# Shaping a nanobody against a DegP-like PDZ domain

The target is the PDZ domain of the probable periplasmic serine endoprotease DegP-like from Buchnera aphidicola subsp. Baizongia pistaciae.

Target sequence: ILEYGQVKQNELGIVGMELNSDLAKVLKINVHRGAFISQVLSKSPADVSGIKPGDVIILLNRKPIASFATLRAEIASFPIKTKIELGILRNK

Starting nanobody (VHH): QVQLVESGGGLVQAGGSLRLSCAASGFTFSNSFMHWYRQAPGKEREWVAAINAGEDFIHYADSVKGRFTISRDNAKNTVYLQMNSLKPEDTAVYYCNVQFPFGYDDGGDYWGQGTQVTVSA

The two are predicted to dock like this:
């Protein structure tokens, strides 16, 4: 239930961590910072929007993000049901 | 208490195979993002492979791609690294690592104590 049935309002349903340089290198991503997505909760806003594990979020509302921690904090500060735009990098 | 215990290391000739295991306890293994790293003497620690909880994100360093396979058994709380076609340059201490997402265990990461792999020419 906690994994799935309780998501904070404004939460995207992503499980993420800091992008590290080793993963960035392997994924052939030219950025050094970003939010690496390790898991997407089923039927969450992120899932419905097509976000996949392995995606790296680099922009929030067209502004660069420095880290997953920063992304998480900014999203938590938005009003309920705020629409947001994410810039992502995806490698196959 | 989070614990990661690596095993399966040893001495092997070039071209041989070893299977490393990492037994995990003290956390919900089925939600974890697991990594293998290695550190050769006098070198920086090198990322080797990763596998997510859903097993739908699995990646390898270029130096081991095609030779190493990461896998997990959630029923046994264990992650594995199958190492084939070993080369002397694979000689290192191999570490298991779990990185928790933010909101779980405060986003910390944890390391095992490592298992030595030595590949002789």
């Amino acid at each position: 239930i906690l994994e799935y049935g309780q998501v904070k309002q404004n939460e995207l349903g992503i499980v993420g961590m800091e992008l590290n340089s080793d993963l960035a290198k392997v994924l052939k991503i030219n950025v050094h910072r970003g939010a690496f997505i390790s898991q997407v909760l089923s039927k969450s806003p992120a899932d419905v929007s097509g976000i996949k594990p392995g995606d790296v979020i680099i922009l929030l509302n067209r502004k660069p993000i420095a880290s997953f921690a920063t992304l998480r904090a900014e999203i938590a500060s938005f009003p309920i049901k705020t629409k947001i735009e994410l810039g992502i990098l995806r490698n196959k | 208490q989070v614990q990661l215990v690596e095993s399966g290391g040893g001495l092997v000739q070039a071209g041989g195979s070893l299977r490393l295991s990492c037994a995990a306890s003290g956390f919900t293994f089925s939600n974890s993002f697991m990594h293998w790293y290695r550190q050769a003497p006098g070198k920086e620690r090198e990322w080797v492979a990763a596998i997510n909880a859903g097993e739908d994100f699995i990646h390898y360093a270029d130096s081991v791609k095609g030779r190493f396979t990461i896998s997990r058994d959630n029923a046994k709380n264990t992650v594995y690294l199958q190492m084939n076609s070993l080369k002397p340059e694979d000689t290192a201490v191999y570490y298991c690592n779990v990185q928790f997402p933010f909101g779980y265990d405060d986003g910390g990461d944890y390391w095992g104590q490592g298992t030595q792999v030595t590949v002789s020419a």

The site spans target strands bearing Val15, Met17, Phe36, Ser38 and Gln39, helical stretches bearing Asp22 to Leu27 and Ala69 to Arg72, and a loop at Pro53. Numbering is sequential along each chain and follows no antibody scheme.

Every structure and binding outcome here is computed rather than measured. Each variant makes substitutions in the baseline, the best nanobody so far, and is compared with it.

## Variant 1

Q: Does Asn31→Ile in CDR1 help or hurt binding?

A: It is predicted to hurt. Asn31 only grazes target Gln39, yet with isoleucine the complex has no reliable placement. So faint a contact does not explain the loss. The starting design remains the baseline.

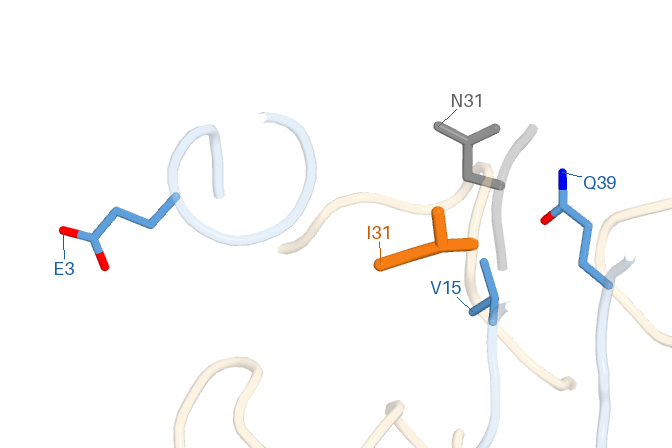
Asn31→Ile near target Val15 and Gln39, with the old side chain gray, the new one orange and target residues blue. The close-ups each come from a single predicted structure, whose polar contacts are dashed; the description keeps to bonds found in a majority of the models.

## Variant 2

Q: Does Asn52→Tyr in CDR2 outperform the baseline?

A: No, it is predicted to underperform and is dropped. Asn52 hydrogen-bonds to the backbone of target Ser38, whereas the tyrosine variant finds no convincing position. A compact amide can reach a strand's backbone, and a bulky ring probably cannot keep that geometry.

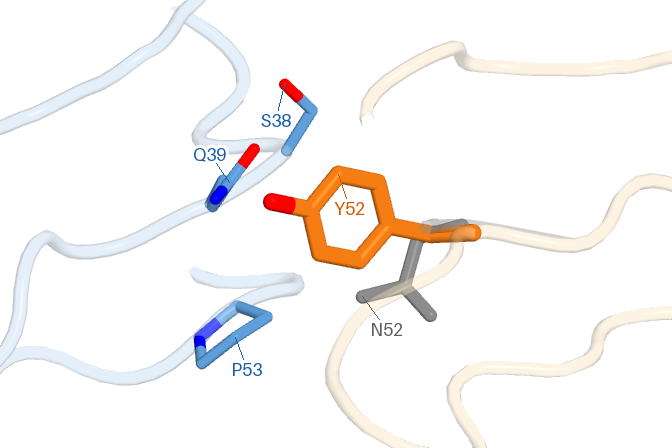
Asn52→Tyr laid onto the earlier design's pose, near target Ser38, Gln39 and Pro53.

## Variant 3

Q: Would Phe57→Thr in CDR2 strengthen the grip?

A: No, the modelled grip weakens. Phe57 rests against target Leu27, Phe36, Pro53 and Gly54, a largely nonpolar patch. With threonine the placement becomes uncertain, plausibly because a short, polar side chain leaves that patch uncovered. Phe57 stays.

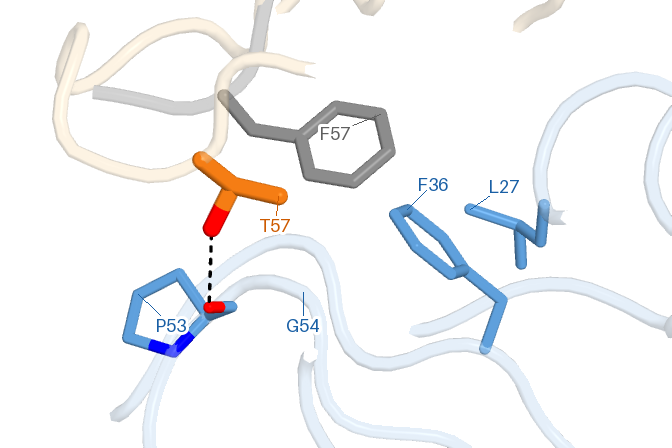
Phe57→Thr beside target Leu27, Phe36, Pro53 and Gly54.

## Variant 4

Q: Does Asp56→Asn in CDR2 help or hurt?

A: It hurts predicted binding, so Asp56 is kept. Aspartate only brushes target Pro53, and asparagine removes its charge while keeping its size. The complex nevertheless loses a dependable arrangement, for reasons the contacts do not reveal.

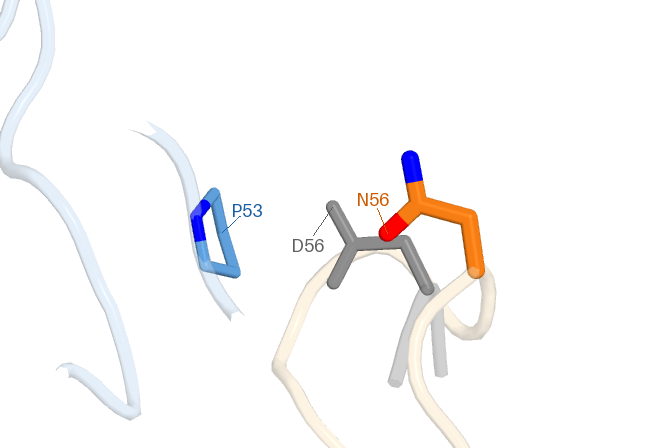
Asp56→Asn beside target Pro53.

## Variant 5

Q: Do Phe57→Ser and His59→Val in CDR2, with Pro101→Ser and Phe102→Val in CDR3, outperform the baseline?

A: No, they are expected to underperform and are discarded. In the baseline, Phe57 covers its nonpolar patch, His59 meets target Leu27, Pro101 meets target Val15, and Phe102 lies against target Glu18, Phe68, Ala69 and Arg72. The variant has no settled position. Removing so many rings probably costs packing surface, though no substitution can be blamed individually.

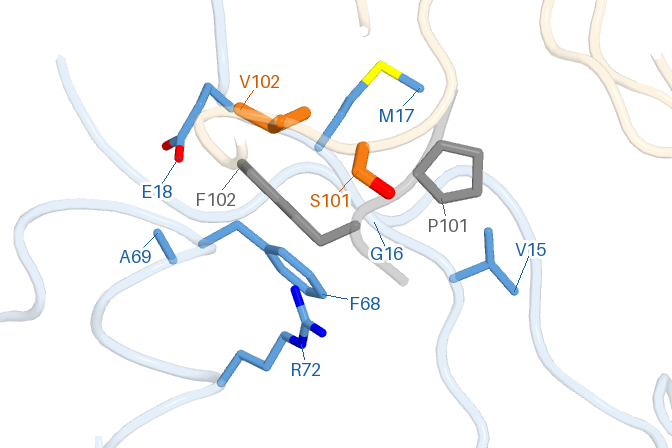
Phe102→Val and Pro101→Ser laid onto the earlier design's pose, near target Val15, Glu18, Phe68, Ala69 and Arg72.

## Variant 6

Q: Would Asn31→Ile and Phe33→Leu in CDR1, with Ala53→Gly and Gly54→Asn in CDR2, strengthen the grip?

A: Yes, predicted binding strengthens, and this becomes the baseline. Ala53 only skimmed target Gln39, and the binder's Gly54 had no lasting contact. Now Gly53 hydrogen-bonds to Gln39 through its backbone, Asn54 bonds to and lies against it, and Asn52 leans on it too. Glutamine's amide both donates and accepts hydrogen bonds, which suits such partners.

Leu33 keeps target Met17 and Phe36 but gives up Leu23 and Ser38, Ile31 lightly touches target Val15 and Gln39, and Phe102 leaves target Glu18. The bonding around Gln39 may drive the gain, but nothing isolates it. Ile31 was unfavorable alone, so context seems to matter.

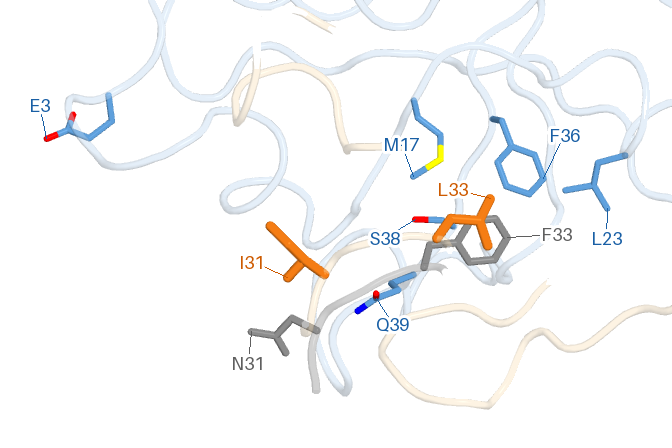
Phe33→Leu and Asn31→Ile near target Met17, Leu23, Phe36, Ser38 and Gln39.

## Variant 7

Q: Does Asp109→Arg in CDR3 help or hurt?

A: Neither, by prediction, and the baseline stands. Asp109 has no persistent partner, and arginine only just reaches target Asp22, perhaps too loosely for the opposite charges to count. Elsewhere contacts are traded: Leu33 gains target Leu23 as Trp47 loses it, and His59 shifts from target Leu27 to Val26.

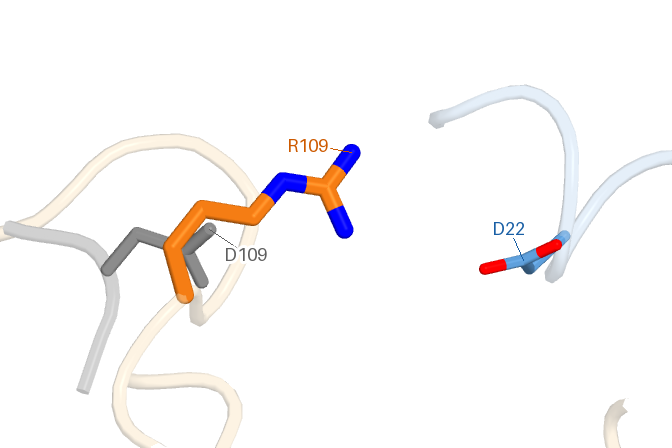
Asp109→Arg near target Asp22.

## Variant 8

Q: Does Asn54→Arg in CDR2 outperform the baseline?

A: No, they are predicted to perform alike, and Asn54 stays. Arginine still lies against target Gln39 but trades the hydrogen bond to it for one to the backbone of target Val40. The binder's Tyr37 and Asn52 lose packing with target Asp22 and Gln39, respectively. The exchanges seem to balance.

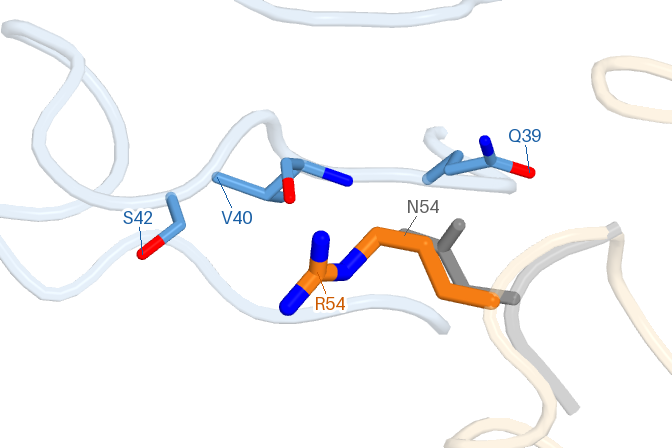
Asn54→Arg beside target Gln39, Val40 and Ser42.

## Variant 9

Q: Would Ser32→Asp and His35→Lys in CDR1, with Pro101→Lys and Tyr104→Ser in CDR3, strengthen the grip?

A: No, the computed grip is far weaker, and the set is dropped. Beforehand, His35 sits against target Leu23 and Pro101 against target Val15 and Met17, while Ser32 grazes target Gln39 and Tyr104 has no regular partner. Afterwards no clear binding position emerges. Charged lysines facing nonpolar surface are plausible culprits, though neither is tested alone.

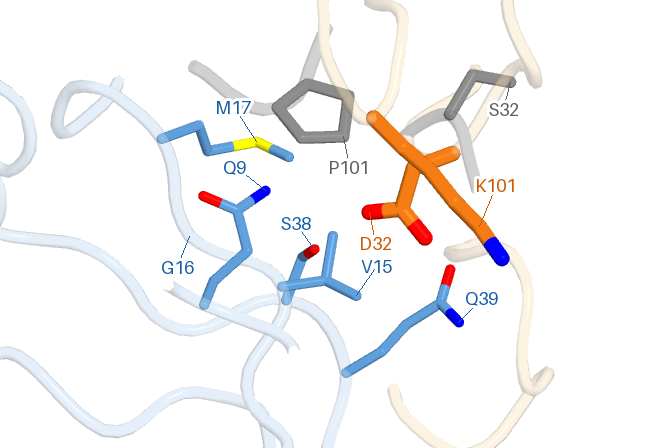
Pro101→Lys and Ser32→Asp laid onto the earlier design's pose, near target Val15, Met17, Ser38 and Gln39.

## Variant 10

Q: Do His59→Lys in CDR2, with Phe100→Leu and Asp109→Arg in CDR3, help or hurt?

A: They help predicted binding and form the new baseline. Lys59 lies against target Val26, presumably using its hydrocarbon stem, where histidine met Leu27. Leu100 brushes target Met17 as phenylalanine did, and Arg109 now skims target Asn20.

The binder's Asp62 gains a salt bridge to target Lys28, although its Lys65 also nears that positive charge. Trp47 loses target Asp22 and Leu23, and Phe57 loses Leu23. Arg109 made no clear difference alone, so the gain probably involves the other substitutions or the combination.

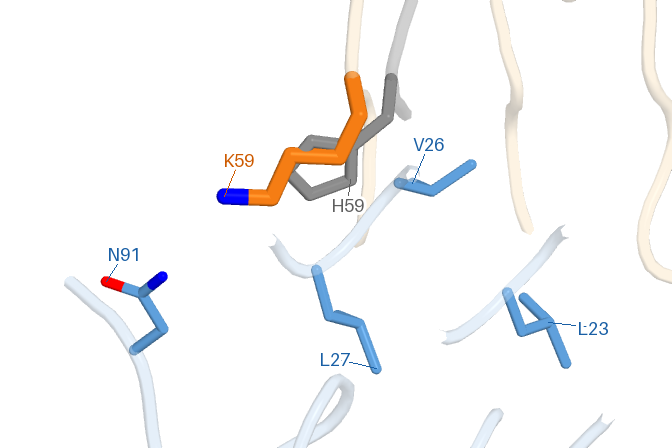
His59→Lys near target Leu23, Val26 and Leu27.

## Variant 11

Q: Do Ser30→Tyr and Ser32→Asn in CDR1, with Asp56→Asn in CDR2, outperform the baseline?

A: No, they underperform in the prediction and are set aside. Tyr30 grazes target Gln39 as serine did, Asn32 loses light contact with target Met17 and Gln39, and Asn56 loosens from target Pro53. Asn54 swaps its side-chain hydrogen bond to Gln39 for a backbone one, and Pro101 gains target Phe68. Both the salt bridge and the like-charge approach at target Lys28 disappear. Asn56 is a suspect, having also scored poorly alone.

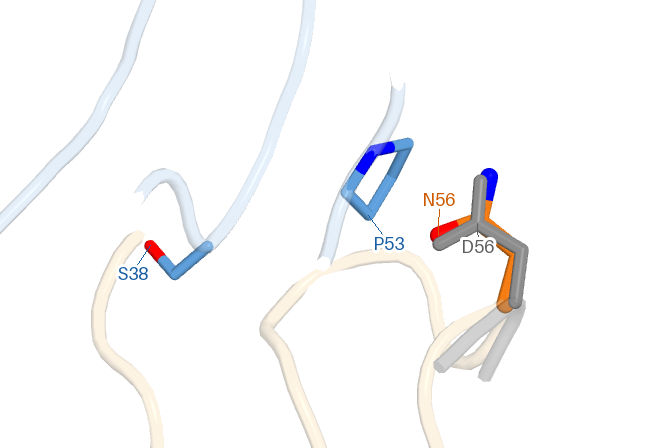
Asp56→Asn near target Ser38 and Pro53.

## Variant 12

Q: Would Asp56→Pro and Phe57→Tyr in CDR2, with Arg109→Leu in CDR3, strengthen the grip?

A: No, predicted binding is much weaker, so the baseline holds. Asp56 rested on target Pro53, Phe57 on the patch around target Phe36, and Arg109 lightly on target Asn20. The variant cannot be placed reliably. Proline may distort the loop, or tyrosine's hydroxyl may suit the nonpolar patch poorly; the effects cannot be separated.

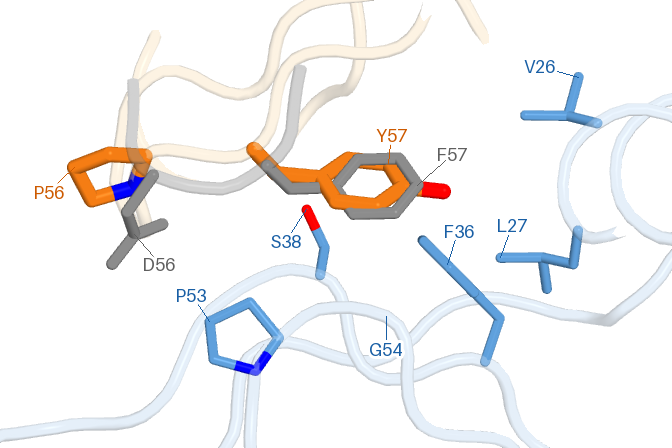
Phe57→Tyr and Asp56→Pro laid onto the earlier design's pose, near target Leu27, Phe36 and Pro53.

## Variant 13

Q: Does Phe57→Trp in CDR2 help or hurt?

A: It helps modelled binding and joins the baseline. Tryptophan keeps phenylalanine's contacts with target Leu27, Phe36, Pro53 and Gly54 and extends to Val26. Its broader ring system probably covers the nonpolar patch more fully, consistent with the loss seen for small, polar threonine.

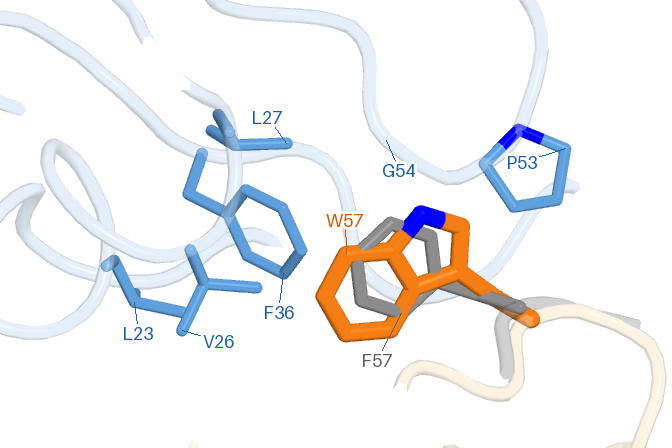
Phe57→Trp beside target Val26, Leu27, Phe36, Pro53 and Gly54.

## Variant 14

Q: Does Gly103→Arg in CDR3 outperform the baseline?

A: Yes, it is predicted to outperform and is carried forward. Glycine merely brushed target Arg72, whereas arginine settles against target Ala69. It also brings a positive charge close to Arg72, which would normally be unfavorable. The added packing may outweigh that repulsion.

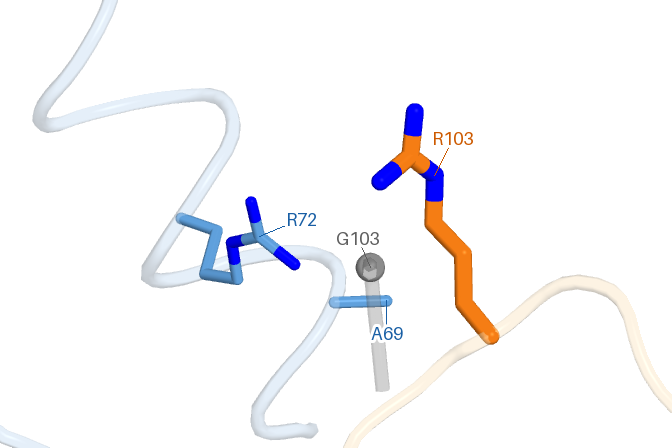
Gly103→Arg near target Ala69 and Arg72, with the old binder laid onto the new pose.

## Variant 15

Q: Would Gly53→Asn and Asp56→Ser in CDR2, with Pro101→Ser and Arg109→Lys in CDR3, strengthen the grip?

A: No, the expected grip weakens greatly, and none is kept. In the baseline, Gly53's backbone bonds to target Gln39, Asp56 grazes target Pro53, Pro101 covers target Val15 and Met17, and Arg109 by now forms a salt bridge with target Asp22. The variant has no trustworthy position. Lysine preserves the charge, so crowding at 53 or lost proline packing seem likelier causes, though neither is isolated.

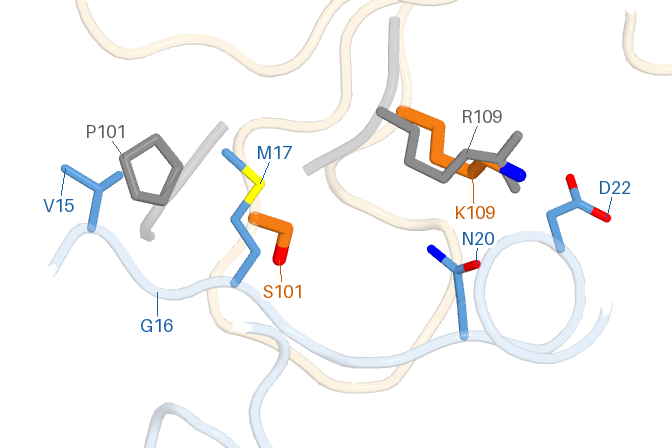
Pro101→Ser and Arg109→Lys laid onto the earlier design's pose, near target Val15, Met17, Asn20 and Asp22.

## Variant 16

Q: Do Gly53→His, Trp57→Leu and Lys59→Trp in CDR2, with Pro101→Gln in CDR3, help or hurt?

A: They hurt predicted binding severely, leaving the baseline unchanged. The replaced residues held target Gln39, the patch around Phe36, Val26, and Val15 with Met17, respectively. The variant's placement is unresolved. Leucine offers less surface than tryptophan, and histidine needs room that glycine does not, but blame cannot be apportioned.

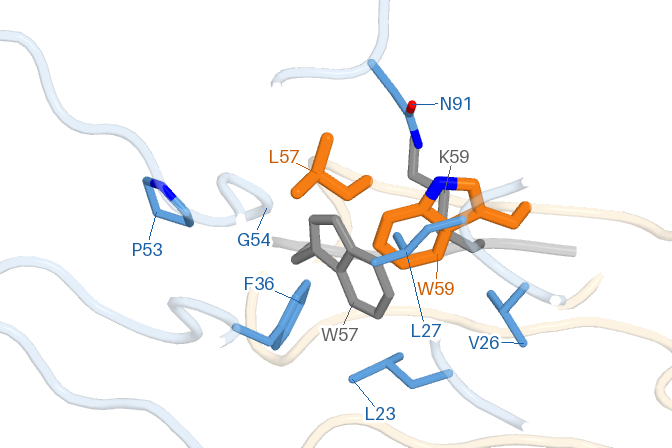
Trp57→Leu and Lys59→Trp near target Val26, Leu27, Phe36 and Pro53.

## Variant 17

Q: Does Lys59→His in CDR2, with Leu100→Pro, Arg103→Gly and Arg109→Asn in CDR3, outperform the baseline?

A: No, it is predicted to fall far short and is discarded. His59 keeps target Val26, but Pro100, Gly103 and Asn109 make no lasting contact. Gone are the light touch on target Met17, the packing on Ala69 and the salt bridge to Asp22. Ile31, Leu33 and Trp57 also lose target Val15, Leu23 and Leu27, respectively, while Asn54 gains a backbone bond to target Gln39. Undoing the favorable Arg103 probably accounts for part of the loss.

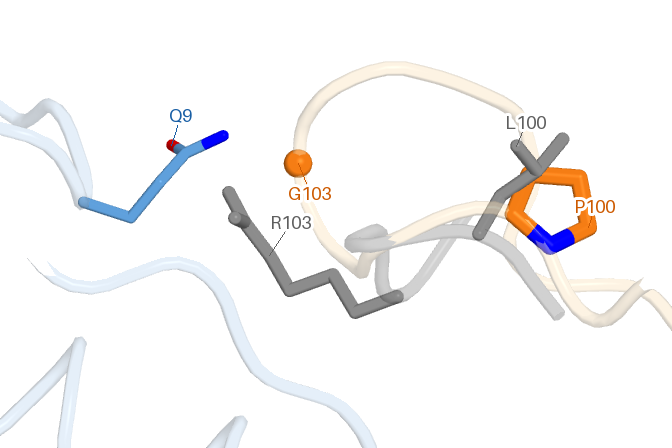
Arg103→Gly and Leu100→Pro with target Gln9, the old binder laid onto the new pose.

## Variant 18

Q: Would Ser30→Gly in CDR1 strengthen the grip?

A: No, predicted binding stays roughly where it was, and Ser30 is retained. Both residues hydrogen-bond to target Gln39 through their backbone, which likely makes the side chain dispensable.

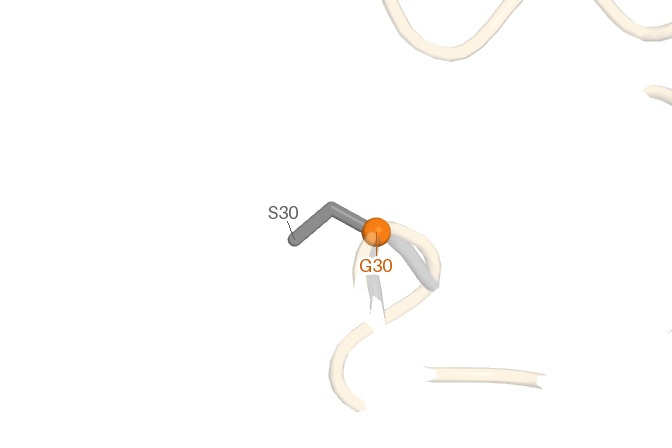
Ser30→Gly, with no target residue close enough to be drawn.

## What the target wants

The best design overall is variant 14, with a confidently modelled interface and far better predicted binding than the start. It carries Asn31→Ile, Phe33→Leu, Ala53→Gly, Gly54→Asn, Phe57→Trp, His59→Lys, Phe100→Leu, Gly103→Arg and Asp109→Arg.

Final sequence: QVQLVESGGGLVQAGGSLRLSCAASGFTFSISLMHWYRQAPGKEREWVAAINGNEDWIKYADSVKGRFTISRDNAKNTVYLQMNSLKPEDTAVYYCNVQLPFRYDDGGRYWGQGTQVTVSA

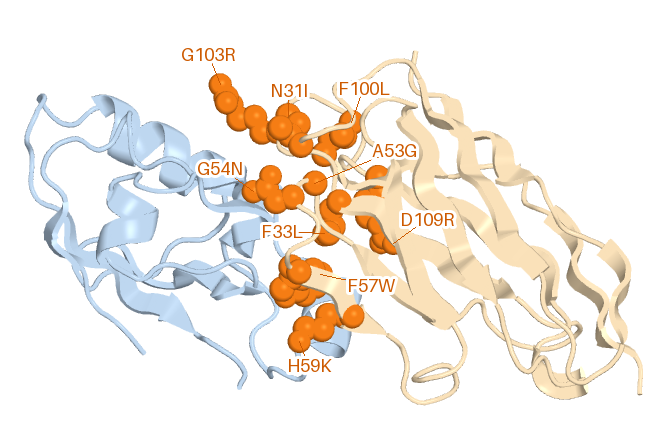
The whole final complex, with the target pale blue, the binder pale orange and side chains that differ from the start as orange spheres.

The predictions favor broad nonpolar cover. Binder position 57 does best with tryptophan over target Val26, Leu27, Phe36 and Pro53, with Trp47 and Lys59 also meeting Val26. The binder's Ile31, Leu33 and Pro101 together cover target Val15, Met17, Leu23 and Phe36. At binder position 103, arginine reaching target Ala69 is preferred to glycine despite the nearby positive charge.

They also favor hydrogen-bond partners along target Ser38 and Gln39: compact Asn52, the backbones of binder residues 30 and 53, and Asn54, for which arginine serves about equally. The binder's Gln99 bonds to target Glu18's backbone and to Asn20, while Tyr37 and Arg109 engage target Asp22, although Arg109 alone brings no clear gain.

The predictions argue against a small polar residue at binder position 57, a bulky ring at 52, and asparagine in place of Asp56. Replacing Pro101 or enlarging Gly53 also calls for caution, though both fare poorly only in combination with other substitutions.